Nanobody design review: a Pseudonocardiaceae antibiotic biosynthesis monooxygenase

The starting design is a 126-residue nanobody that sits against an antibiotic biosynthesis monooxygenase from Pseudonocardiaceae, or possibly one domain of that protein. All structures and changes in binding described here are computed, not measured.

Target sequence: MAVRMTLTMQVGTTDADEFITRCRPAADYAATVEGCLGQAITARDLADGVTEFVITSDWTDRESFHRFETSEEQDRVTAPLAALRRSARMELAEIGAQQ

Starting nanobody: QVQLVESGGGLVQAGDSLRLSCAASGRPIFNRSMGWFRQALGKEREFVAVINGLTGDTYYTDSVKGRFTISRDNAKNTVYLQMNSLKPEDTAVYYCARAKGMTSEILTEESDYAYWGQGTQVTVSS

Predicted complex (target, then binder):
């Protein structure tokens, strides 16, 4: 069963441009991984100087996602986000073959 | 491929404070929940505290709420447990643990954790 990861992240608006720049290596890595079906990133400014980024990625199955998210390379390419990301939450949902 | 090394344990008197450290190597702790567990002599290992790797939310077992604070420093790849107002009942070996996967859920069970430190002894005398 295919799955969609949705990762919602909050950063200071003044950090938003640098934050998206730091996200690119992680997105590039995900695109190379067997089982990745696609990704998207959106951003919107919220109140009080916060910008919200939402990343989605679709995977052929839960196992392919788990191999990706637990990989050493994923840890390495996401570590630079630590200085800018204030908080995040993740959801993982099964999706059908339509999309 | 991940090693966790606890330090900061020792012998103290009731009412004292201690700060435990857990230095992680091999992989960053960013994005992973990190937890503290403890095991008193003759008892099962029990959950103490967790910091969620995504949300930054913390959660504590009831007996330590208001006295213990978990925190982390991603740049140093280190998790801390500040233990204030220590009681003899806090005497135990304290273990640091790193979660199996990424989640926004609060993880309080041993089975949620893949990597464990060797433990550091905390002894609180009356």
């Amino acid at each position: 069963m295919a799955v969609r990861m949705t990762l919602t992240m909050q950063v200071g608006t003044t950090d938003a441009d640098e934050f998206i720049t730091r996200c690119r290596p992680a997105a590039d890595y995900a695109a190379t991984v067997e089982g990745c079906l696609g990704q998207a990133i959106t951003a919107r400014d919220l109140a009080d100087g916060v910008t919200e980024f939402v990343i989605t990625s679709d995977w052929t199955d839960r196992e392919s996602f788990h191999r990706f998210e637990t990989s050493e390379e994923q840890d390495r390419v996401t570590a630079p986000l630590a200085a800018l990301r204030r908080s995040a939450r993740m959801e993982l949902a099964e999706i059908g073959a339509q999309q | 491929q991940v090693q966790l090394v606890e330090s900061g344990g020792g012998l103290v008197q009731a009412g004292d404070s201690l700060r435990l450290s857990c230095a992680a190597s091999g992989r960053p702790i960013f994005n992973r929940s990190m937890g503290w567990f403890r095991q008193a002599l003759g008892k099962e290992r029990e959950f103490v505290a967790v910091i969620n790797g995504l949300t930054g939310d913390t959660y504590y077992t009831d007996s330590v709420k208001g006295r213990f604070t978990i925190s982390r420093d991603n740049a140093k790849n280190t998790v801390y447990l500040q233990m204030n107002s220590l009681k003899p009942e806090d005497t135990a070996v304290y273990y640091c643990a790193r979660a199996k996967g990424m989640t926004s859920e609060i993880l309080t069970e041993e089975s949620d954790y893949a990597y464990w430190g060797q433990g550091t002894q905390v002894t609180v005398s009356s």

Residues are numbered sequentially along each chain, without an antibody numbering scheme. The nanobody covers a mostly helical stretch of the target, from E69 to A82, and continues across the loop residue R85 to the strand carrying A88 to M90. In CDR1, R27 and R32 form salt bridges to the target's D75, as does R98 from CDR3. P28 and F30 lie along the helix, and N31 hydrogen-bonds to the target's R85. In CDR2, L54 and T55 pair their backbones with the target's A88, while M102 and S104 of CDR3 reach the target's M90.

Every mutation is in the nanobody. Each round is built on and compared with the reference, meaning the best design so far, which at first is the starting design.

Round 1. M102L replaces a CDR3 methionine that lies against the target's M90 and hydrogen-bonds through its backbone to the target's E69. Seemingly, the variant's predicted affinity is far lower than that of the reference, which stays in place. The complex cannot be modelled reliably, so there are no new contacts to read. Leucine is just as hydrophobic but shorter and branched, and it may fit poorly with the loop as it stands here.

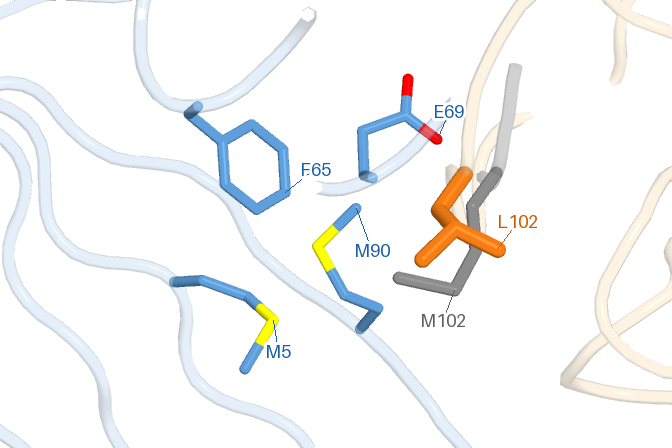
M102L beside the target's M5, F65, E69 and M90, with the old side chain in gray, the new one in orange and target residues in blue. Each close-up shows one of several predicted models, with close polar atoms joined by dashes; the description keeps to bonds found in a majority of the models.

Round 2. L54M changes the CDR2 leucine that rests on the target's A88 and M90 and pairs its backbone with A88. For binding to the target, L54M is predicted to be strongly detrimental, and it is dropped. No dependable binding geometry emerges. Methionine offers the same backbone groups, which suggests that side-chain shape matters: a compact leucine may seat this loop on the strand better than a longer, more flexible chain.

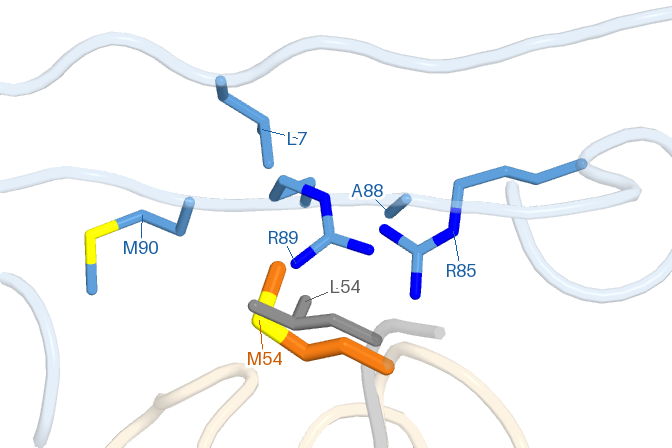
L54M with the target's L7, R85, A88, R89 and M90.

Round 3. F30W/K100D/M102L alters CDR1 and CDR3 together. F30 lies on the target's T78, L81, A82 and R85, K100 only grazes its T70, and M102 meets its E69 and M90. As long as these mutations are included together, the binder is expected to outbind the reference, and all three are carried forward. W30 keeps the phenylalanine's contacts and adds the target's A79, while D100 settles against T70. L102 retains the backbone bond to E69 and leans on that residue instead of M90. The binder's Q1 also gains a backbone hydrogen bond to the target's E72, and L54 reaches the target's L7.

Broader coverage of the helix and a better-seated CDR3 are both plausible reasons, but no single mutation can take the credit. Since M102L fares badly alone, its effect appears to depend on the changes that accompany it.

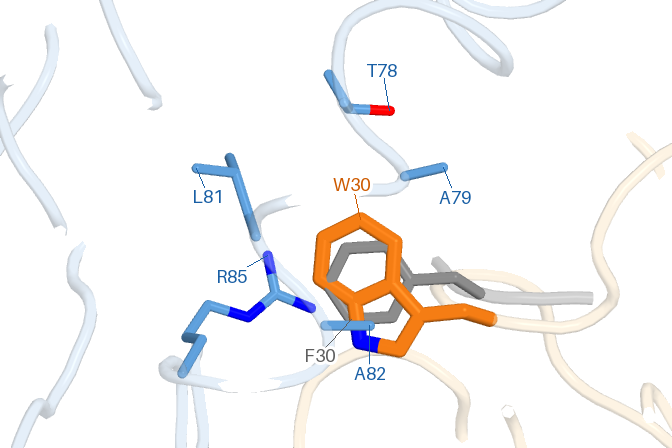
F30W with the target's T78, A79, L81, A82 and R85.

Round 4. G56D puts an acid on a CDR2 glycine that has no lasting contact with the target. Against the target, it makes for an essentially unchanged binder in the prediction, and the reference stands. D56 brushes the target's R86 without forming a salt bridge. The binder's R27 gains a hydrogen bond to the backbone of the target's S71, and L102 no longer leans on E69. Opposite charges at the rim probably stay too well solvated for such a glancing approach to pay.

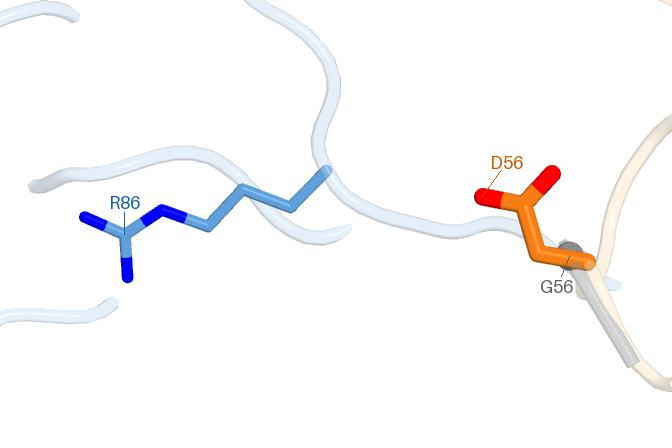
G56D next to the target's R86.

Round 5. P28N replaces the CDR1 proline that sits against the target's D75. According to the prediction, this makes the binder much worse at holding the target, so the proline stays. The variant has no trustworthy placement on the target. Proline restricts the backbone, and one reasonable inference is that it holds the stretch between R27 and W30 in a shape that matches the helix. A more flexible, polar asparagine would give up that constraint.

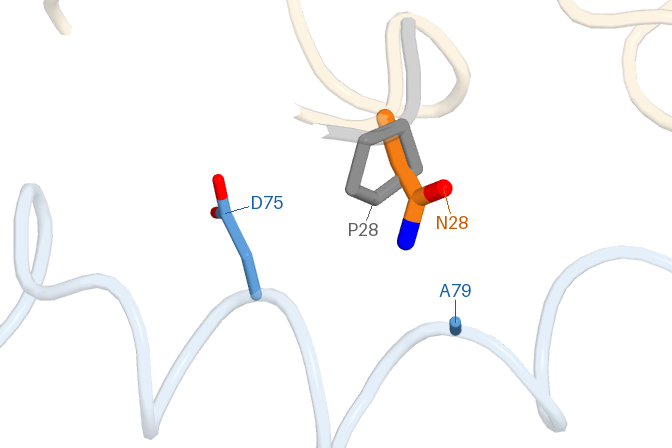
P28N with the target's D75 and A79.

Round 6. S111D adds a negative charge at a CDR3 serine that makes no persistent target contact. The variant is likely to bind about as well as the reference and is not adopted. D111 also stays clear of the target, and the only contact gained is again between the binder's R27 and the backbone of the target's S71. This position is probably too far from the interface for the mutation to matter.

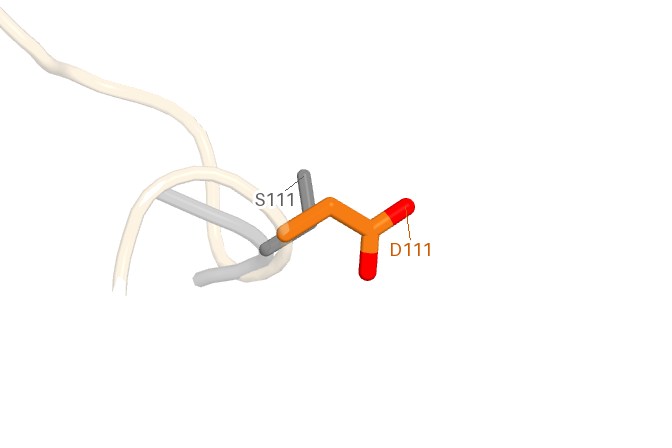
S111D, with no target residue near enough to be drawn.

Round 7. L102A trims the leucine that leans on the target's E69 and hydrogen-bonds to it through the backbone. Seemingly, the variant's predicted affinity is about the same as that of the reference, and leucine is retained. A102 keeps the hydrogen bond but loses the side-chain contact. Elsewhere, L54 leaves the target's L7 and R27 picks up the S71 backbone. In this background the side chain at 102 appears to contribute little, which leaves the sharp drop in round 1 without a simple packing explanation.

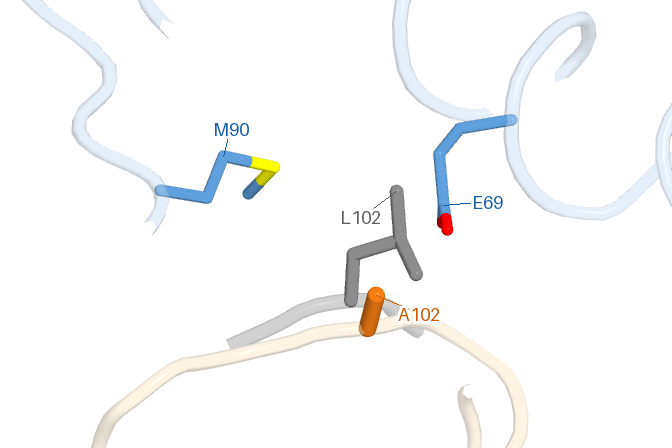
L102A with the target's E69 and M90.

Round 8. R27K/L54I/D100E makes a conservative mutation in each CDR. R27 forms salt bridges with the target's E72 and D75 and a hydrogen bond to the T70 backbone. L54 pairs with the target's A88 and rests on L7, A88 and M90, while D100 touches T70. For binding to the target, the combination is predicted to be highly detrimental, and none of it is kept. No credible complex is obtained, and the blame cannot be divided. Each swap preserves charge or hydrophobicity while altering geometry, so shape is the likely issue: lysine lacks arginine's guanidinium group, isoleucine branches closer to the backbone, and glutamate reaches farther than aspartate.

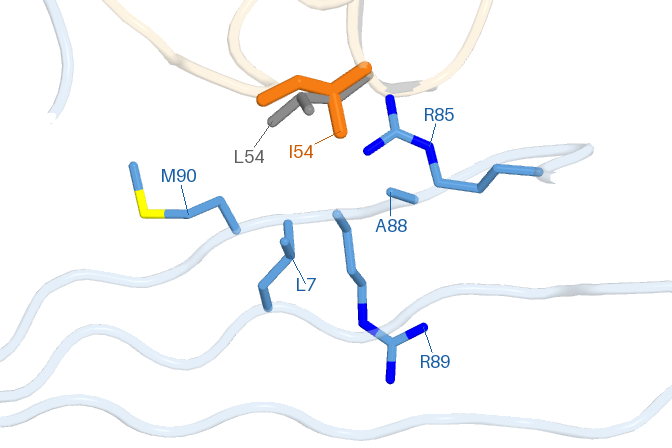
L54I, from the variant laid onto the earlier design's pose, with the target's L7, R85, A88, R89 and M90.

Round 9. L54W puts a large aromatic ring where leucine meets the target's L7, A88 and M90. As long as L54W is included, the binder is expected to underperform the reference by a wide margin, so it is discarded. Its position on the target becomes uncertain. Tryptophan may be too bulky to let the CDR2 backbone pair with A88. Taken with L54M, this suggests that the site selects for leucine's size and shape, and that hydrophobicity alone is not enough.

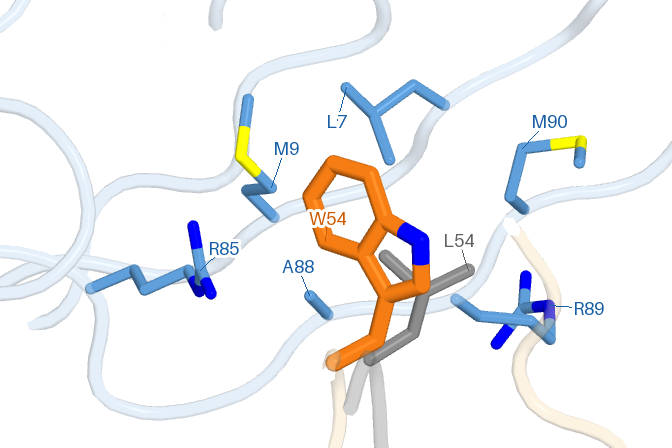
L54W with the target's L7, M9, R85, A88, R89 and M90.

Round 10. A99R introduces a positive charge at a CDR3 alanine with no regular target contact. Against the target, A99R makes for a better predicted binder, and the variant becomes the reference. R99 has no regular contact either. The binder's L102 now touches the target's M90, L54 lets go of that residue, and R27 bonds to the S71 backbone. These shifts do not clearly explain the gain, especially as the S71 bond also appears in neutral variants. Longer-range attraction to the target's acidic E69, E72 and D75 is possible, as is an effect on the shape of CDR3.

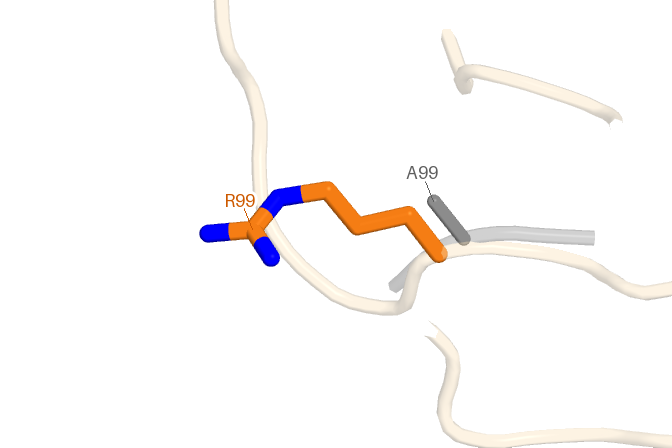
A99R, with no target residue close enough to be shown.

Round 11. R27H/W30L/S104Y changes residues at both ends of the site. R27 bonds to the backbone of the target's T70 and S71, lies against E72 and forms a salt bridge with D75. W30 covers the target's T78, A79, L81, A82 and R85, and S104 hydrogen-bonds to its M90 backbone. According to the prediction, the set makes the binder far worse at holding the target, and the reference is unchanged. The modelled arrangement is too uncertain to yield contacts. Histidine is shorter than arginine and mostly uncharged, leucine covers less surface than tryptophan, and tyrosine could crowd the strand. Any of these might be responsible.

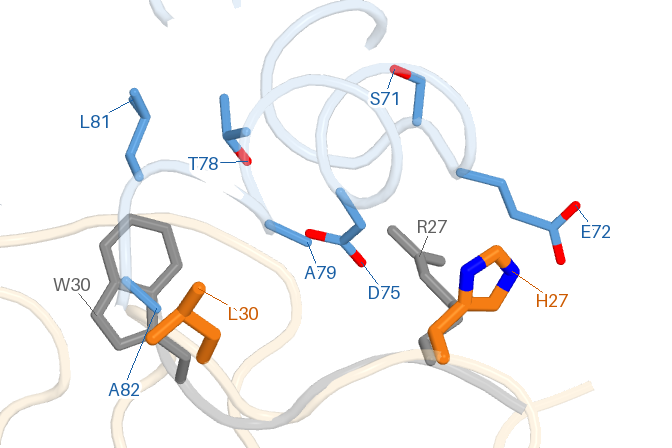
W30L and R27H, from the variant laid onto the earlier design's pose, with the target's S71, E72, D75, T78, A79, L81 and A82.

Round 12. R27K, now on its own, replaces the arginine that engages the target's T70, S71, E72 and D75. The variant is likely to bind much less avidly than the reference, so arginine stays. K27 keeps the salt bridge to D75 but loses the hydrogen bonds to the T70 and S71 backbone and the contact with E72. The binder's R32 gains a hydrogen bond to the target's Q74, and L54 loses touch with L7. Charge alone appears insufficient here. Arginine's flat guanidinium group can donate hydrogen bonds in several directions, probably tying the acid and the neighboring backbone together in a way lysine cannot.

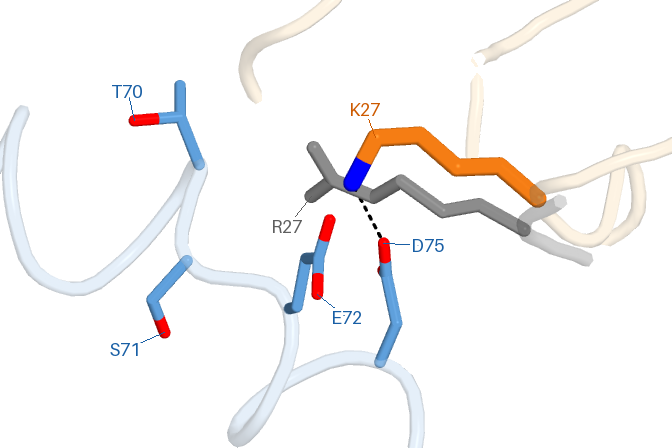
R27K with the target's T70, S71, E72 and D75.

Round 13. R27M/G53D/G101K replaces the same arginine, which spans the target's T70 to D75, along with two glycines. G53 in CDR2 just skims the target's R85, and G101 in CDR3 lightly touches its E69 and T70. Seemingly, the variant's predicted affinity is far below that of the reference, and the set is rejected. No well-defined complex results. Methionine can supply neither the salt bridge nor the side-chain hydrogen bonds of R27, which may be reason enough. Aspartate could also strain the turn beside L54, but the individual effects cannot be separated here.

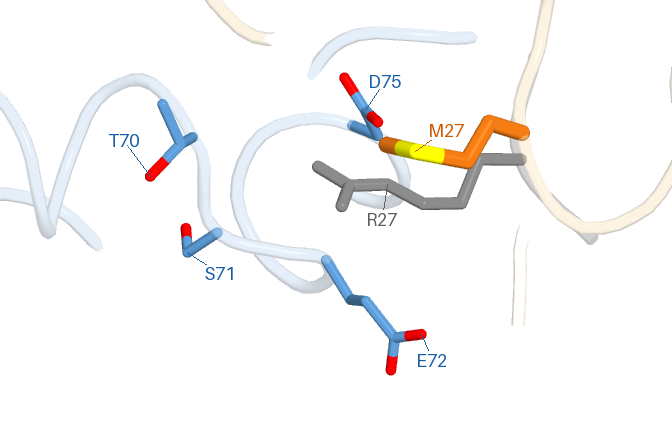
R27M, from the variant laid onto the earlier design's pose, with the target's T70, S71, E72 and D75.

Round 14. N31L swaps the CDR1 asparagine that hydrogen-bonds to the target's R85 for a hydrophobic residue of similar size. For binding to the target, N31L is computed to be severely detrimental, and it is not carried forward. The binder cannot be placed with any certainty. Leucine has no side-chain hydrogen-bond acceptor, so it probably leaves the charged R85 facing a nonpolar surface without its partner.

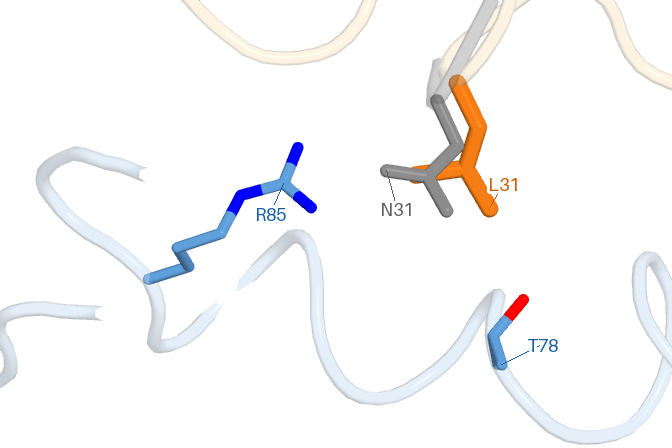
N31L with the target's T78 and R85.

Round 15. G101K alone adds a long, basic side chain at the glycine that lightly touches the target's E69 and T70. As long as G101K is included, the binder is predicted to outbind the reference, and the variant takes its place. K101 lies against the target's H66 and E69, extending the interface along the helix. Meanwhile R27 loses its bond to the S71 backbone and L102 stops leaning on E69. Added contact surface and a positive charge near an acid are the likely benefits, although no salt bridge is seen. The result points to R27M, G53D or both as the trouble in round 13.

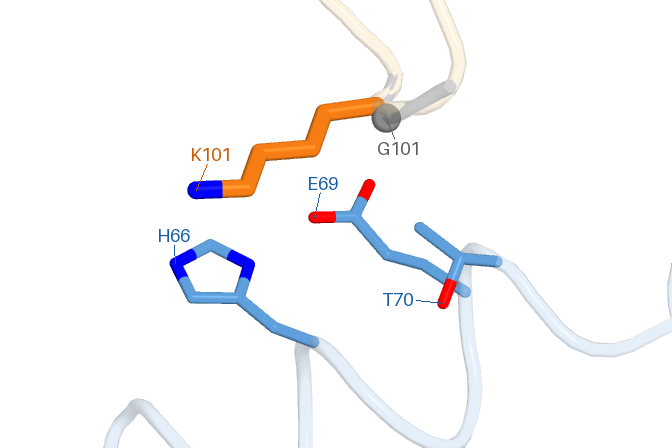
G101K with the target's H66, E69 and T70.

Round 16. W30F restores the original phenylalanine where tryptophan covers the target's T78, A79, L81, A82 and R85. Against the target, it makes for a binder predicted to be much the same, and the reference keeps W30. F30 touches the same residues. The binder's R27 regains the S71 bond and presses against D75, while P28 reaches A79. Either aromatic ring seems able to cover this patch, which cautions against attributing the round 3 gain to tryptophan.

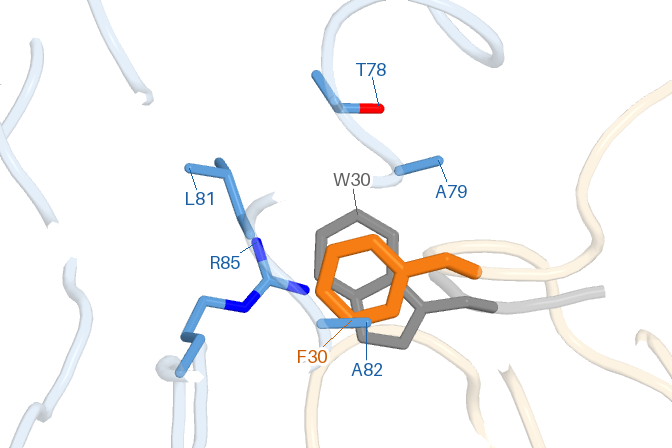
W30F with the target's T78, A79, L81, A82 and R85.

The best design overall is the round 15 variant, carrying F30W/A99R/K100D/G101K/M102L. It is predicted to bind far better than the starting design, and its interface is modelled with confidence.

Final nanobody: QVQLVESGGGLVQAGDSLRLSCAASGRPIWNRSMGWFRQALGKEREFVAVINGLTGDTYYTDSVKGRFTISRDNAKNTVYLQMNSLKPEDTAVYYCARRDKLTSEILTEESDYAYWGQGTQVTVSS

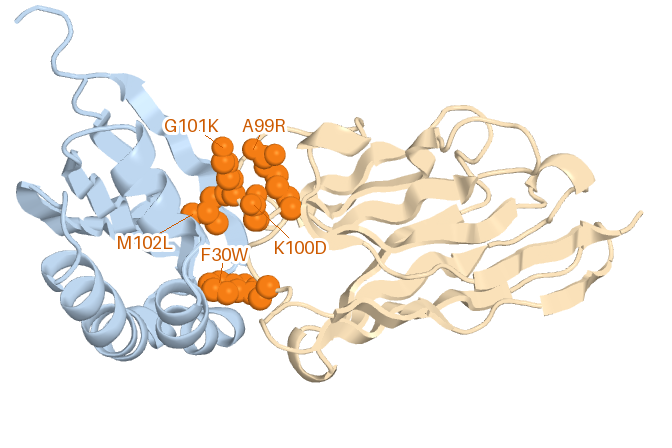
The whole final complex, with the target in pale blue, the binder in pale orange and the side chains that differ from the start as orange spheres.

The predictions favor a binder that meets the target's acidic helical face with basic side chains. Arginine at 27 is preferred for reaching both D75 and the T70 backbone. R32 and R98 also bridge to D75, though neither is varied here. Proline at 28, an aromatic ring at 30 (tryptophan or phenylalanine) and asparagine at 31 suit the surface running from the target's D75 to R85. At the strand, the models favor leucine at 54, with the backbones of L54 and T55 paired to the target's A88, and S104 retains its bond to the M90 backbone.

CDR3 offers the most room for predicted gains. Lysine at 101 reaches the target's H66 and E69, and arginine at 99 helps without direct contact. D100 and L102 are supported only as part of their combination with W30, and in that setting alanine serves about as well at 102. Acids at 56 or 111 bring no expected benefit. The predictions argue against replacing R27, even with lysine, loosening P28, making position 31 hydrophobic, putting methionine or tryptophan at 54, and introducing M102L alone into the starting sequence.